# Mutating a minibinder against a Hymenobacter carrier domain-containing protein

The target was a carrier domain-containing protein from Hymenobacter, possibly just one domain of it, with this sequence: MLPIQQQVYSYLPIRSTFTTKLASSSRFSEDLGMDQTDFFELVIRLENLYHVRIPDIELEQVRTADQLISCLNDQVVGQRWGCSLLMA

The starting design was a 63-residue minibinder: SESLRAKAERAYSFMNSLEAAGFSYDEIIRRLEEEIDQVSDPEEKPFLRHMVNIMKEKRAAAQ

This is the structural model for those sequences.
């Protein structure tokens, strides 16, 4: 299993096929040319891979790969440690 | 109206229900392709095509 960051980058529709670094602040729509269908295909693919669901309100704020990676990390970490995480 | 996320989730739920029913990958692919032809919502078709690709990848890995 790749690290979440690398996994997200591997699914992006990169115009370049070379291995130059992708800026994590790249915007899905403006910089990567992804429409809404491309975006939700990416999201559902990642959610199923990691067995998580990103809340709709958080997903509505996601514009960049960096933000999606952060949301996924939060969901995966929460799920992985959920039985040991106390909510008061 | 229904969001694109909800359409993506419905397409994945359909695929998952076929897997849960115990159909072979070939049968799941056939049923997904039929669903692509039958759905009236053009926005759902790309998600169903993606699921066909997922099943083809799983079939190839299982051979």
């Amino acid at each position: 299993m790749l690290p979440i960051q690398q996994q997200v980058y591997s699914y992006l529709p990169i115009r370049s096929t070379f291995t130059t670094k992708l800026a994590s602040s790249s915007r899905f729509s403006e910089d990567l040319g992804m429409d809404q269908t491309d975006f939700f295909e990416l999201v559902i693919r990642l959610e199923n891979l990691y067995h998580v669901r990103i809340p709709d309100i958080e997903l509505e704020q996601v514009r960049t790969a960096d933000q999606l990676i952060s949301c996924l990390n939060d969901q995966v970490v929460g799920q992985r440690w959920g039985c040991s995480l106390l909510m008061a | 109206s229904e969001s694109l996320r909800a359409k993506a989730e419905r397409a994945y739920s359909f695929m998952n229900s076929l897997e849960a029913a115990g159909f072979s990958y070939d049968e799941i692919i056939r049923r997904l392709e039929e669903e692509i032809d039958q759905v009236s919502d053009p926005e759902e078709k790309p998600f169903l095509r993606h699921m066909v690709n997922i099943m083809k990848e799983k079939r190839a890995a299982a051979q």

The site was mostly helical. The target's hydrophobic F40, I44 and L59 lay among polar Q36, T37 and N48, acidic D38, E41, E47 and D56, and basic R45, with a loop contributing R53 and I54. The binder met this surface with L4, R5, E9 and Y12 from helix 1, and F47 and H50 from helix 3.

All structures and outcomes here were computed predictions, untested by experiment. A script chose the mutations, and each variant was built from and compared with the current lead, the best design up to that point.

## N16L and M55Q

Binder N16, in helix 1, only grazed target N48, while M55 in helix 3 had no consistent target contact. With leucine and glutamine in their respective places, the modelled interface improved, and this variant became the current lead.

L16 still just grazed N48 and Q55 stayed off the target, although binder A8 gained a contact with target F40. The benefit may have come from a subtle shift in how the helices sat, but neither mutation could be credited alone.

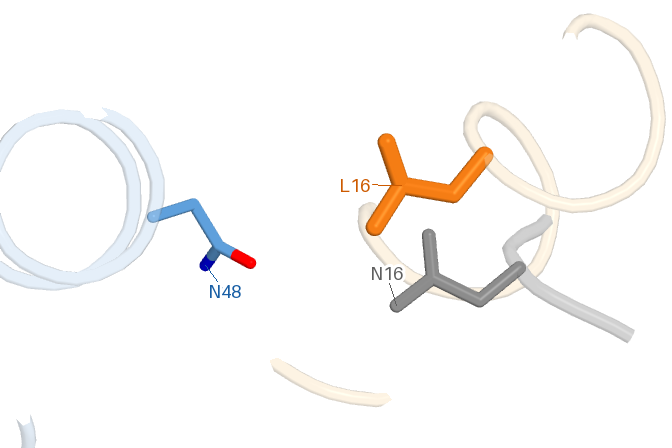
N16L beside target N48, with the old side chain in gray, the new one in orange and the target in blue. These views use one predicted model apiece and draw its polar contacts as dashes; the description keeps to bonds found in a majority of the models.

## Y12M

The tyrosine at binder position 12, in helix 1, lay against target I44, R45 and N48. Methionine there was inferior by the score and was not kept.

M12 touched target E41 and I44 instead. Binder H50 picked up target T37, but binder L4 lost Q36 and binder I54 lost R45. A flexible chain probably could not fill the space as the broad aromatic ring had.

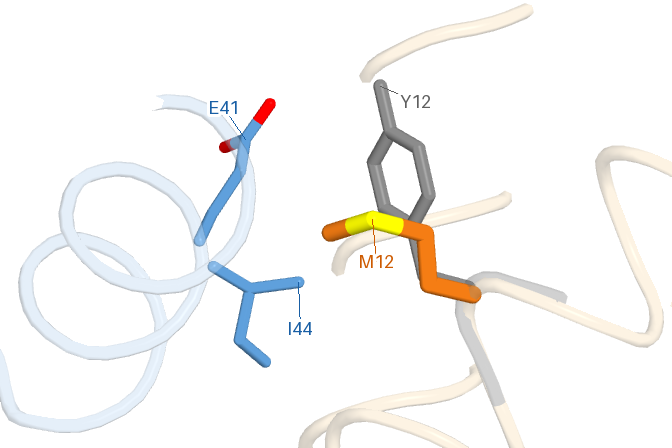
Y12M with target E41 and I44, the old binder laid onto the new pose.

## E44T

Binder E44, a helix 3 glutamate with no lasting target contact, became threonine. The variant was superior by the score, so the current lead now carried N16L, E44T and M55Q.

T44 did not engage the target either, leaving the gain unexplained by contacts. Removing a negative charge might have suited a site rich in acidic residues.

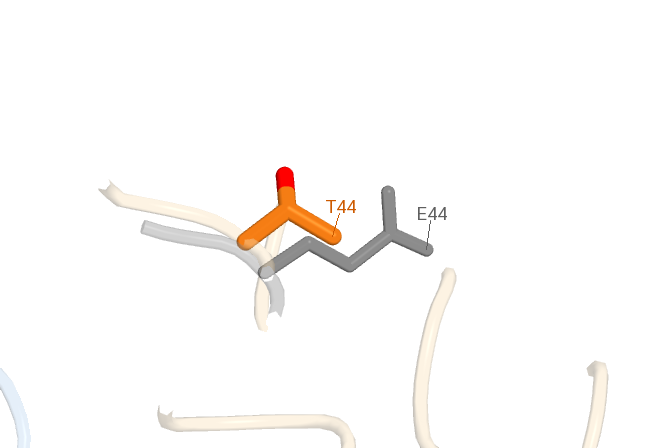
E44T, with no target residue close enough to be drawn.

## R5M and E9Y

This variant put methionine and tyrosine in place of two charged residues in binder helix 1. R5 had rested against target F40 and L59, formed salt bridges with E47 and D56, and hydrogen-bonded to the backbone of target I54, despite the nearby positive charge of R53. Binder E9 had touched target I44 and paired with R53, close to the like-charged E47.

The modelled interface deteriorated sharply, and the binder could no longer be placed with confidence. Losing the network of complementary charges was a likely cause, though this variant could not separate the two mutations.

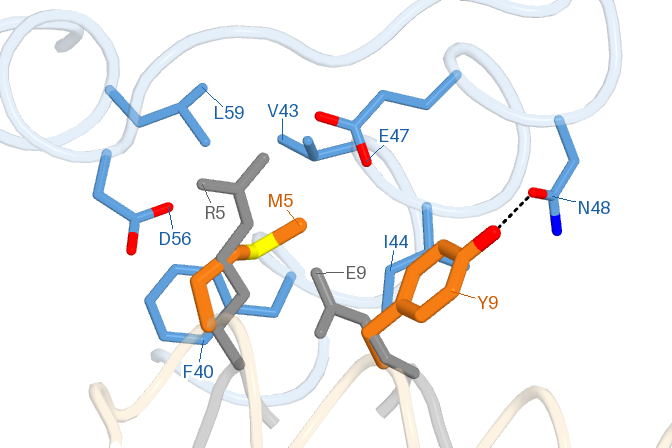
R5M and E9Y with target F40, I44, E47, D56 and L59 among the residues drawn.

## R5M

Next, R5M was made alone, removing the binder arginine that bridged to target E47 and D56 while keeping E9. This variant was far inferior to the current lead by the score.

No reliable binding position emerged, so R5M was enough to do the damage. Methionine can mimic the greasy stem of arginine, which suggested that the charged, hydrogen-bonding tip was what the site missed.

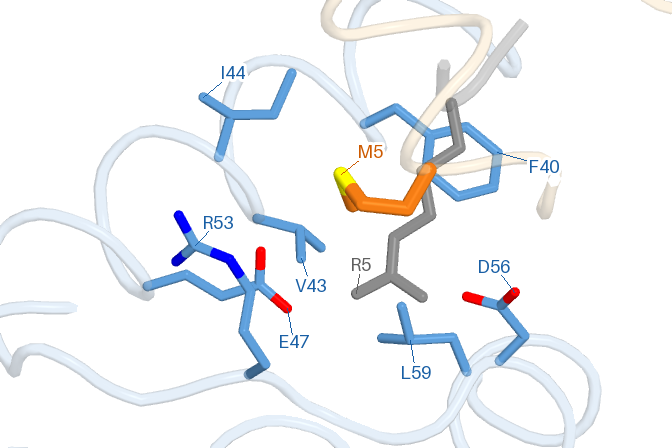
R5M amid target residues including F40, E47, R53 and D56.

## L4T

Binder L4, near the start of helix 1, leaned on target Q36 and F40. Changing it to threonine made the modelled interface deteriorate greatly.

T4 still reached the same residues. Elsewhere, binder H50 gained a hydrogen bond to target D38, but binder F47 lost target E41, and the salt bridge from binder E57 to target R45 disappeared. Threonine is smaller, more polar and less comfortable in a helix, so it may have covered F40 poorly and shifted the binder.

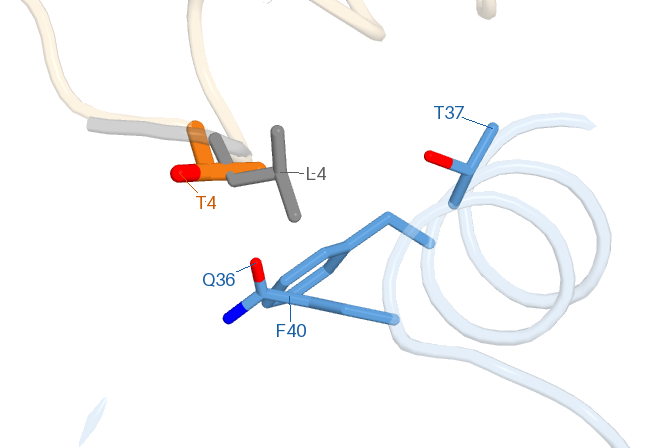
L4T with target Q36, T37 and F40.

## L4F

The same binder leucine, next to target Q36 and F40, was then exchanged for phenylalanine. By the score, the result was much inferior, and L4 stayed.

F4 kept those neighbors and binder A8 gained target I44, but binder Y12 and I54 both lost target R45. Taken with L4T, this suggested that leucine's size and shape mattered, and that hydrophobicity alone was insufficient.

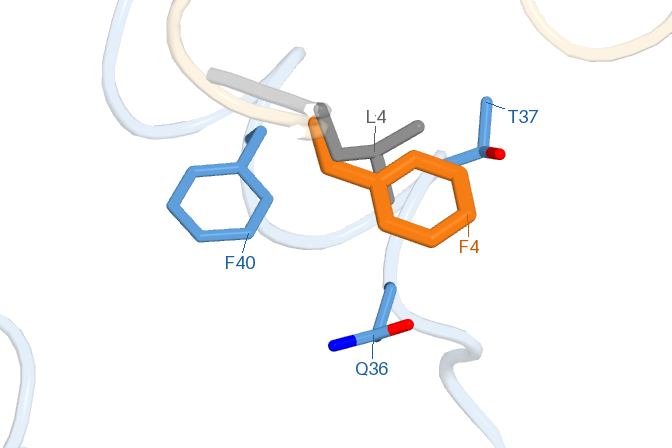
L4F with target Q36, T37 and F40.

## Y12G

Glycine at binder position 12 removed the side chain that had covered target I44, R45 and N48. A large deterioration of the modelled interface followed.

The binder's placement became uncertain. Loss of the ring's packing surface was the probable reason, perhaps compounded by glycine's tendency to loosen helices.

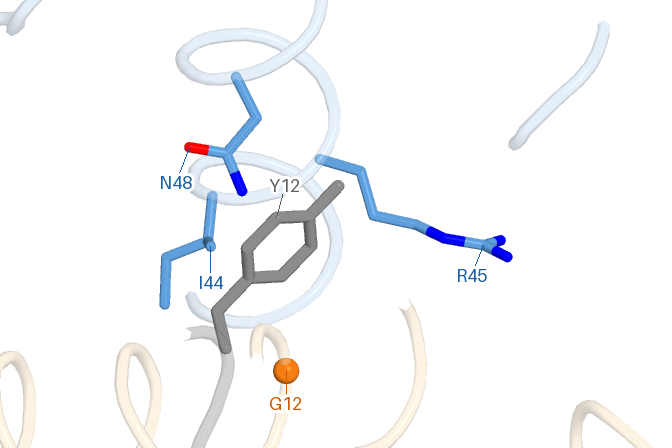
Y12G with target I44, R45 and N48.

## A8I and Y12K

Binder A8 in helix 1, which lightly brushed target F40 and I44 in the current lead, became isoleucine. Y12, lying across target I44, R45 and N48, became lysine. The pair proved far inferior by the score.

The prediction gave no dependable arrangement of the complex. Isoleucine might have crowded F40, and lysine would have brought a positive charge toward R45 in place of the ring, but their separate effects were unresolved.

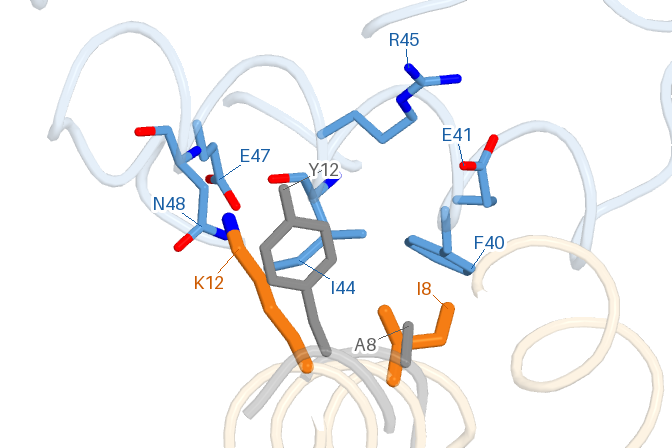
A8I and Y12K laid onto the earlier design's pose, with target residues including F40, I44, R45 and N48.

## R5E

R5E reversed the charge of the binder residue that paired with target E47 and D56. The modelled interface deteriorated severely.

There was no trustworthy pose from which to read new contacts. In the old arrangement, glutamate would have faced acidic side chains and been unable to donate a hydrogen bond to the target backbone. Any attraction to target R53 apparently did not compensate.

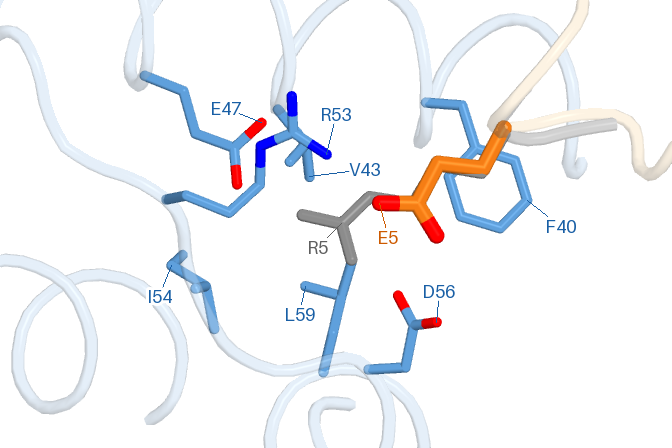
R5E laid onto the earlier design's pose, near target E47, R53, I54 and D56.

## L4I and R5W

Here isoleucine replaced binder L4, the neighbor of target Q36 and F40, and tryptophan replaced R5, the partner of target E47 and D56. The score put this variant far below the current lead.

Its position on the target was unresolved. Tryptophan offers plenty of surface but no positive charge, so losing arginine could have been explanation enough. The effect of L4I alone remained unknown.

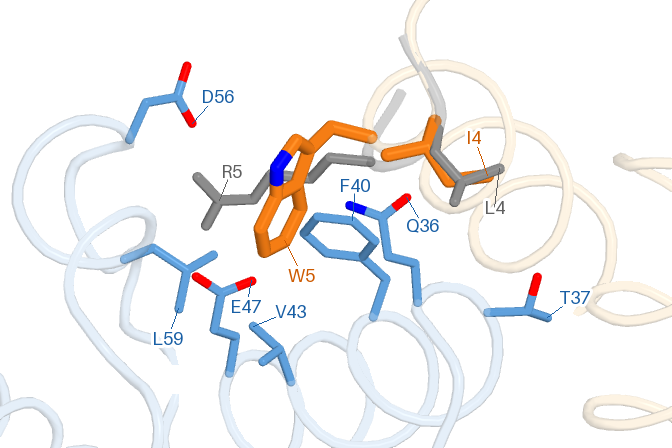
L4I and R5W laid onto the earlier design's pose, with target residues including Q36, F40, E47 and D56.

## R5W and F47L

R5W, again removing the link to target E47 and D56, was combined with F47L in binder helix 3, where phenylalanine had sat against target T37, F40 and E41. The modelled interface deteriorated by a wide margin.

No convincing pose was found. Both mutations altered side chains around target F40, possibly unsettling both contacting helices, though the share due to F47L could not be judged.

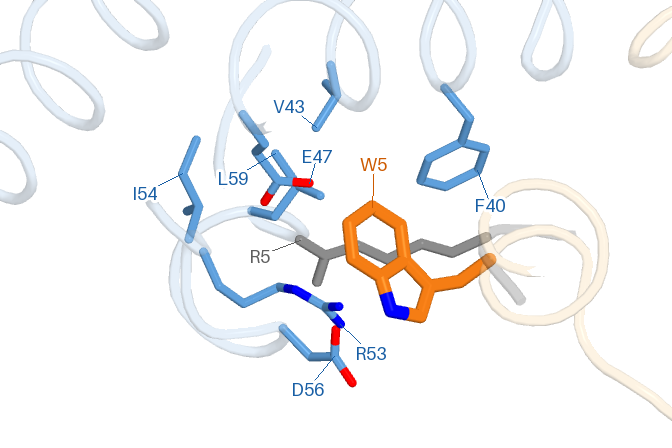
R5W laid onto the earlier design's pose, near target F40, E47, D56 and L59.

## R5L

Leucine was tried in place of binder R5, whose contacts included hydrophobic target F40 and L59 as well as acidic E47 and D56. It was greatly inferior by the score.

The binder again lacked a credible placement. Like methionine, leucine could in principle serve the hydrophobic neighbors, so the result pointed once more to arginine's salt bridges and backbone hydrogen bond.

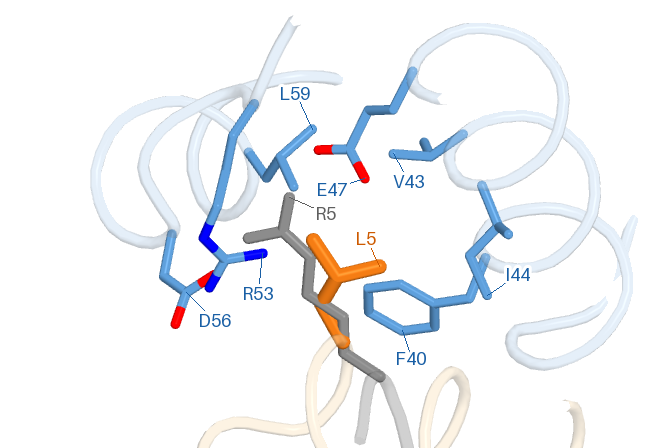
R5L with target residues including F40, E47, D56 and L59.

## F47K

Binder F47, whose ring met target T37, F40 and E41, was changed to lysine. The modelled interface deteriorated steeply, leaving the current lead in place.

The complex was too uncertain to show new contacts. Although lysine might have paired with E41, this position seemed to need a hydrophobic surface against F40 more.

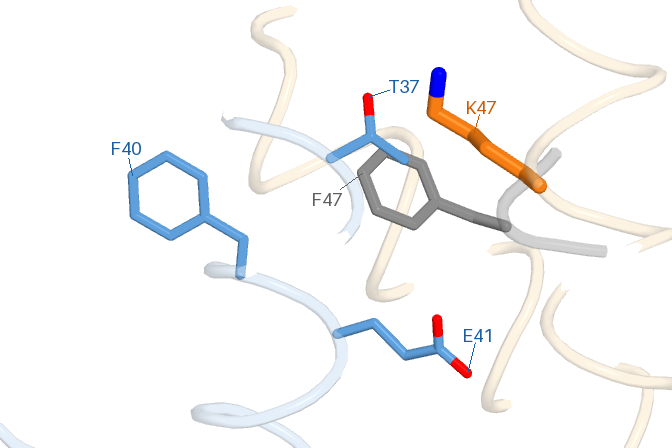
F47K with target T37, F40 and E41.

## H50K

One turn along helix 3, binder H50 touched target E41. With lysine there, the modelled interface improved, and H50K joined the current lead.

K50 lay along target T37, D38 and E41 and formed salt bridges with D38 and E41, while binder F47 gave up its E41 contact. Lysine is longer than histidine and more reliably positive, which probably suited this acidic patch. Unlike F47K, it also left the ring against target F40 intact.

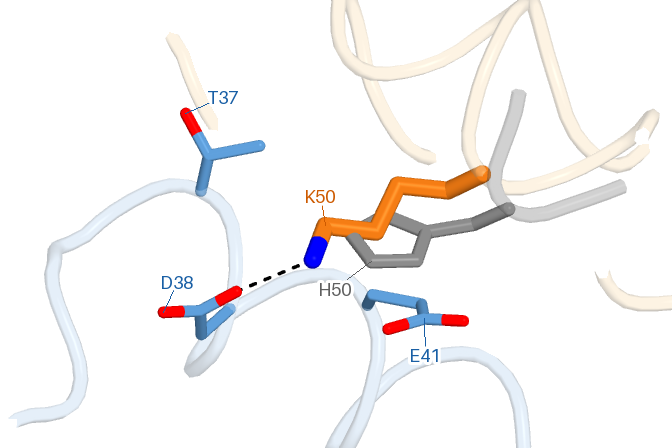
H50K with target T37, D38 and E41.

## Y12A

Binder Y12, still against target I44, R45 and N48, was trimmed to alanine. This variant was far inferior to the new current lead by the score.

A12 only skimmed I44 and N48, and binder K50 lost its salt bridge with target E41. Since alanine favors helices, the missing ring was a likelier common cause of the losses at position 12 than backbone flexibility.

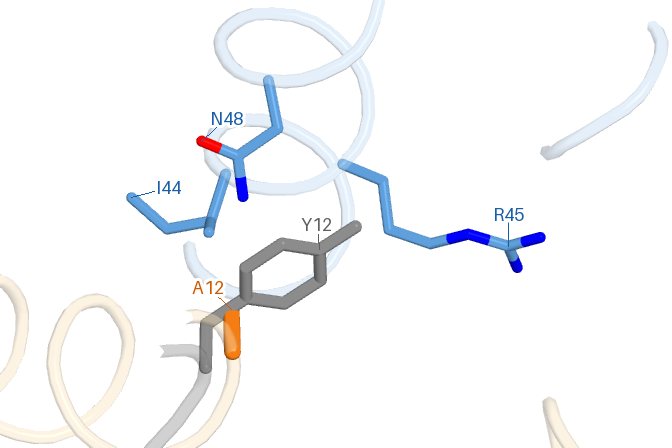
Y12A with target I44, R45 and N48.

## E35Q and D37E

Binder E35 and D37, both in helix 2 and neither in regular contact with the target, became glutamine and glutamate. The modelled interface was essentially unchanged, and the mutations were not carried forward.

The new side chains also stayed clear of the target, consistent with conservative changes away from the binding face.

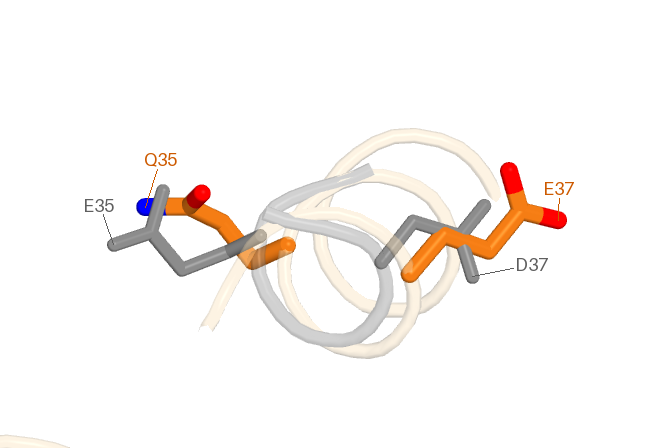
E35Q and D37E, with no target residue near enough to be drawn.

## A8K

In the current lead, the methyl group of binder A8 rested on target F40. When lysine replaced it, the modelled interface deteriorated heavily.

The binder could not be positioned reliably. A long, charged side chain probably did not fit this close approach to F40, an interpretation also compatible with the variant containing A8I.

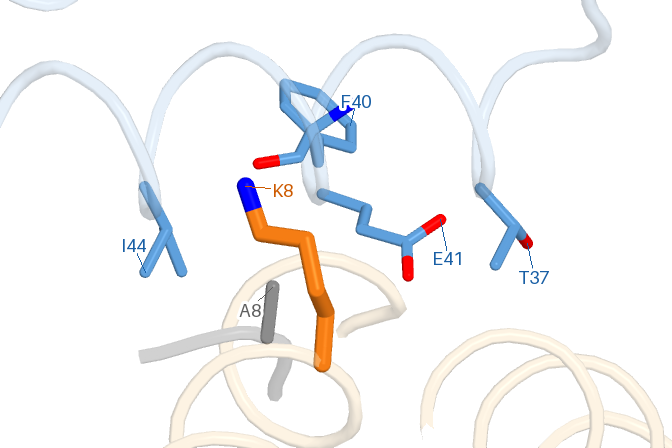
A8K with target T37, F40, E41 and I44.

## The final design

The best design carried N16L, E44T, H50K and M55Q. It was far superior to the start by the score, and its interface was predicted with confidence.

Its sequence was: SESLRAKAERAYSFMLSLEAAGFSYDEIIRRLEEEIDQVSDPETKPFLRKMVNIQKEKRAAAQ

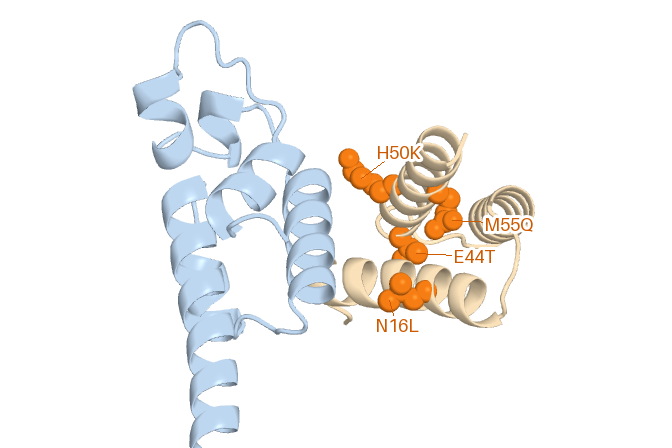
The whole final complex, with the target in pale blue, the binder in pale orange and the side chains that differ from the start as orange spheres.

## What this target wants from a binder

On binder helix 1, the predictions favored arginine at position 5, lying against target F40 and L59 while reaching E47, D56 and the I54 backbone. They preferred leucine at 4 and a small alanine at 8 beside target F40, and tyrosine at 12 across I44, R45 and N48. Binder E9 paired with target R53, though it was never mutated alone.

On helix 3, they favored phenylalanine at 47 against target T37 and F40, and lysine at 50 beside D38 and E41. Binder I54 touched target R45 and binder E57 formed a salt bridge with it, but neither was varied. E44T and the N16L and M55Q pair helped with little or no direct contact.

The changes to avoid, according to the predictions, were neutralizing or reversing the charge at binder position 5, removing the ring at 12, swapping leucine 4 for a smaller polar or larger aromatic residue, and putting lysine at 8 or 47. The favored pattern was well-fitted hydrophobic packing around target F40 and I44, with positive charges placed where they could reach the target's acidic side chains.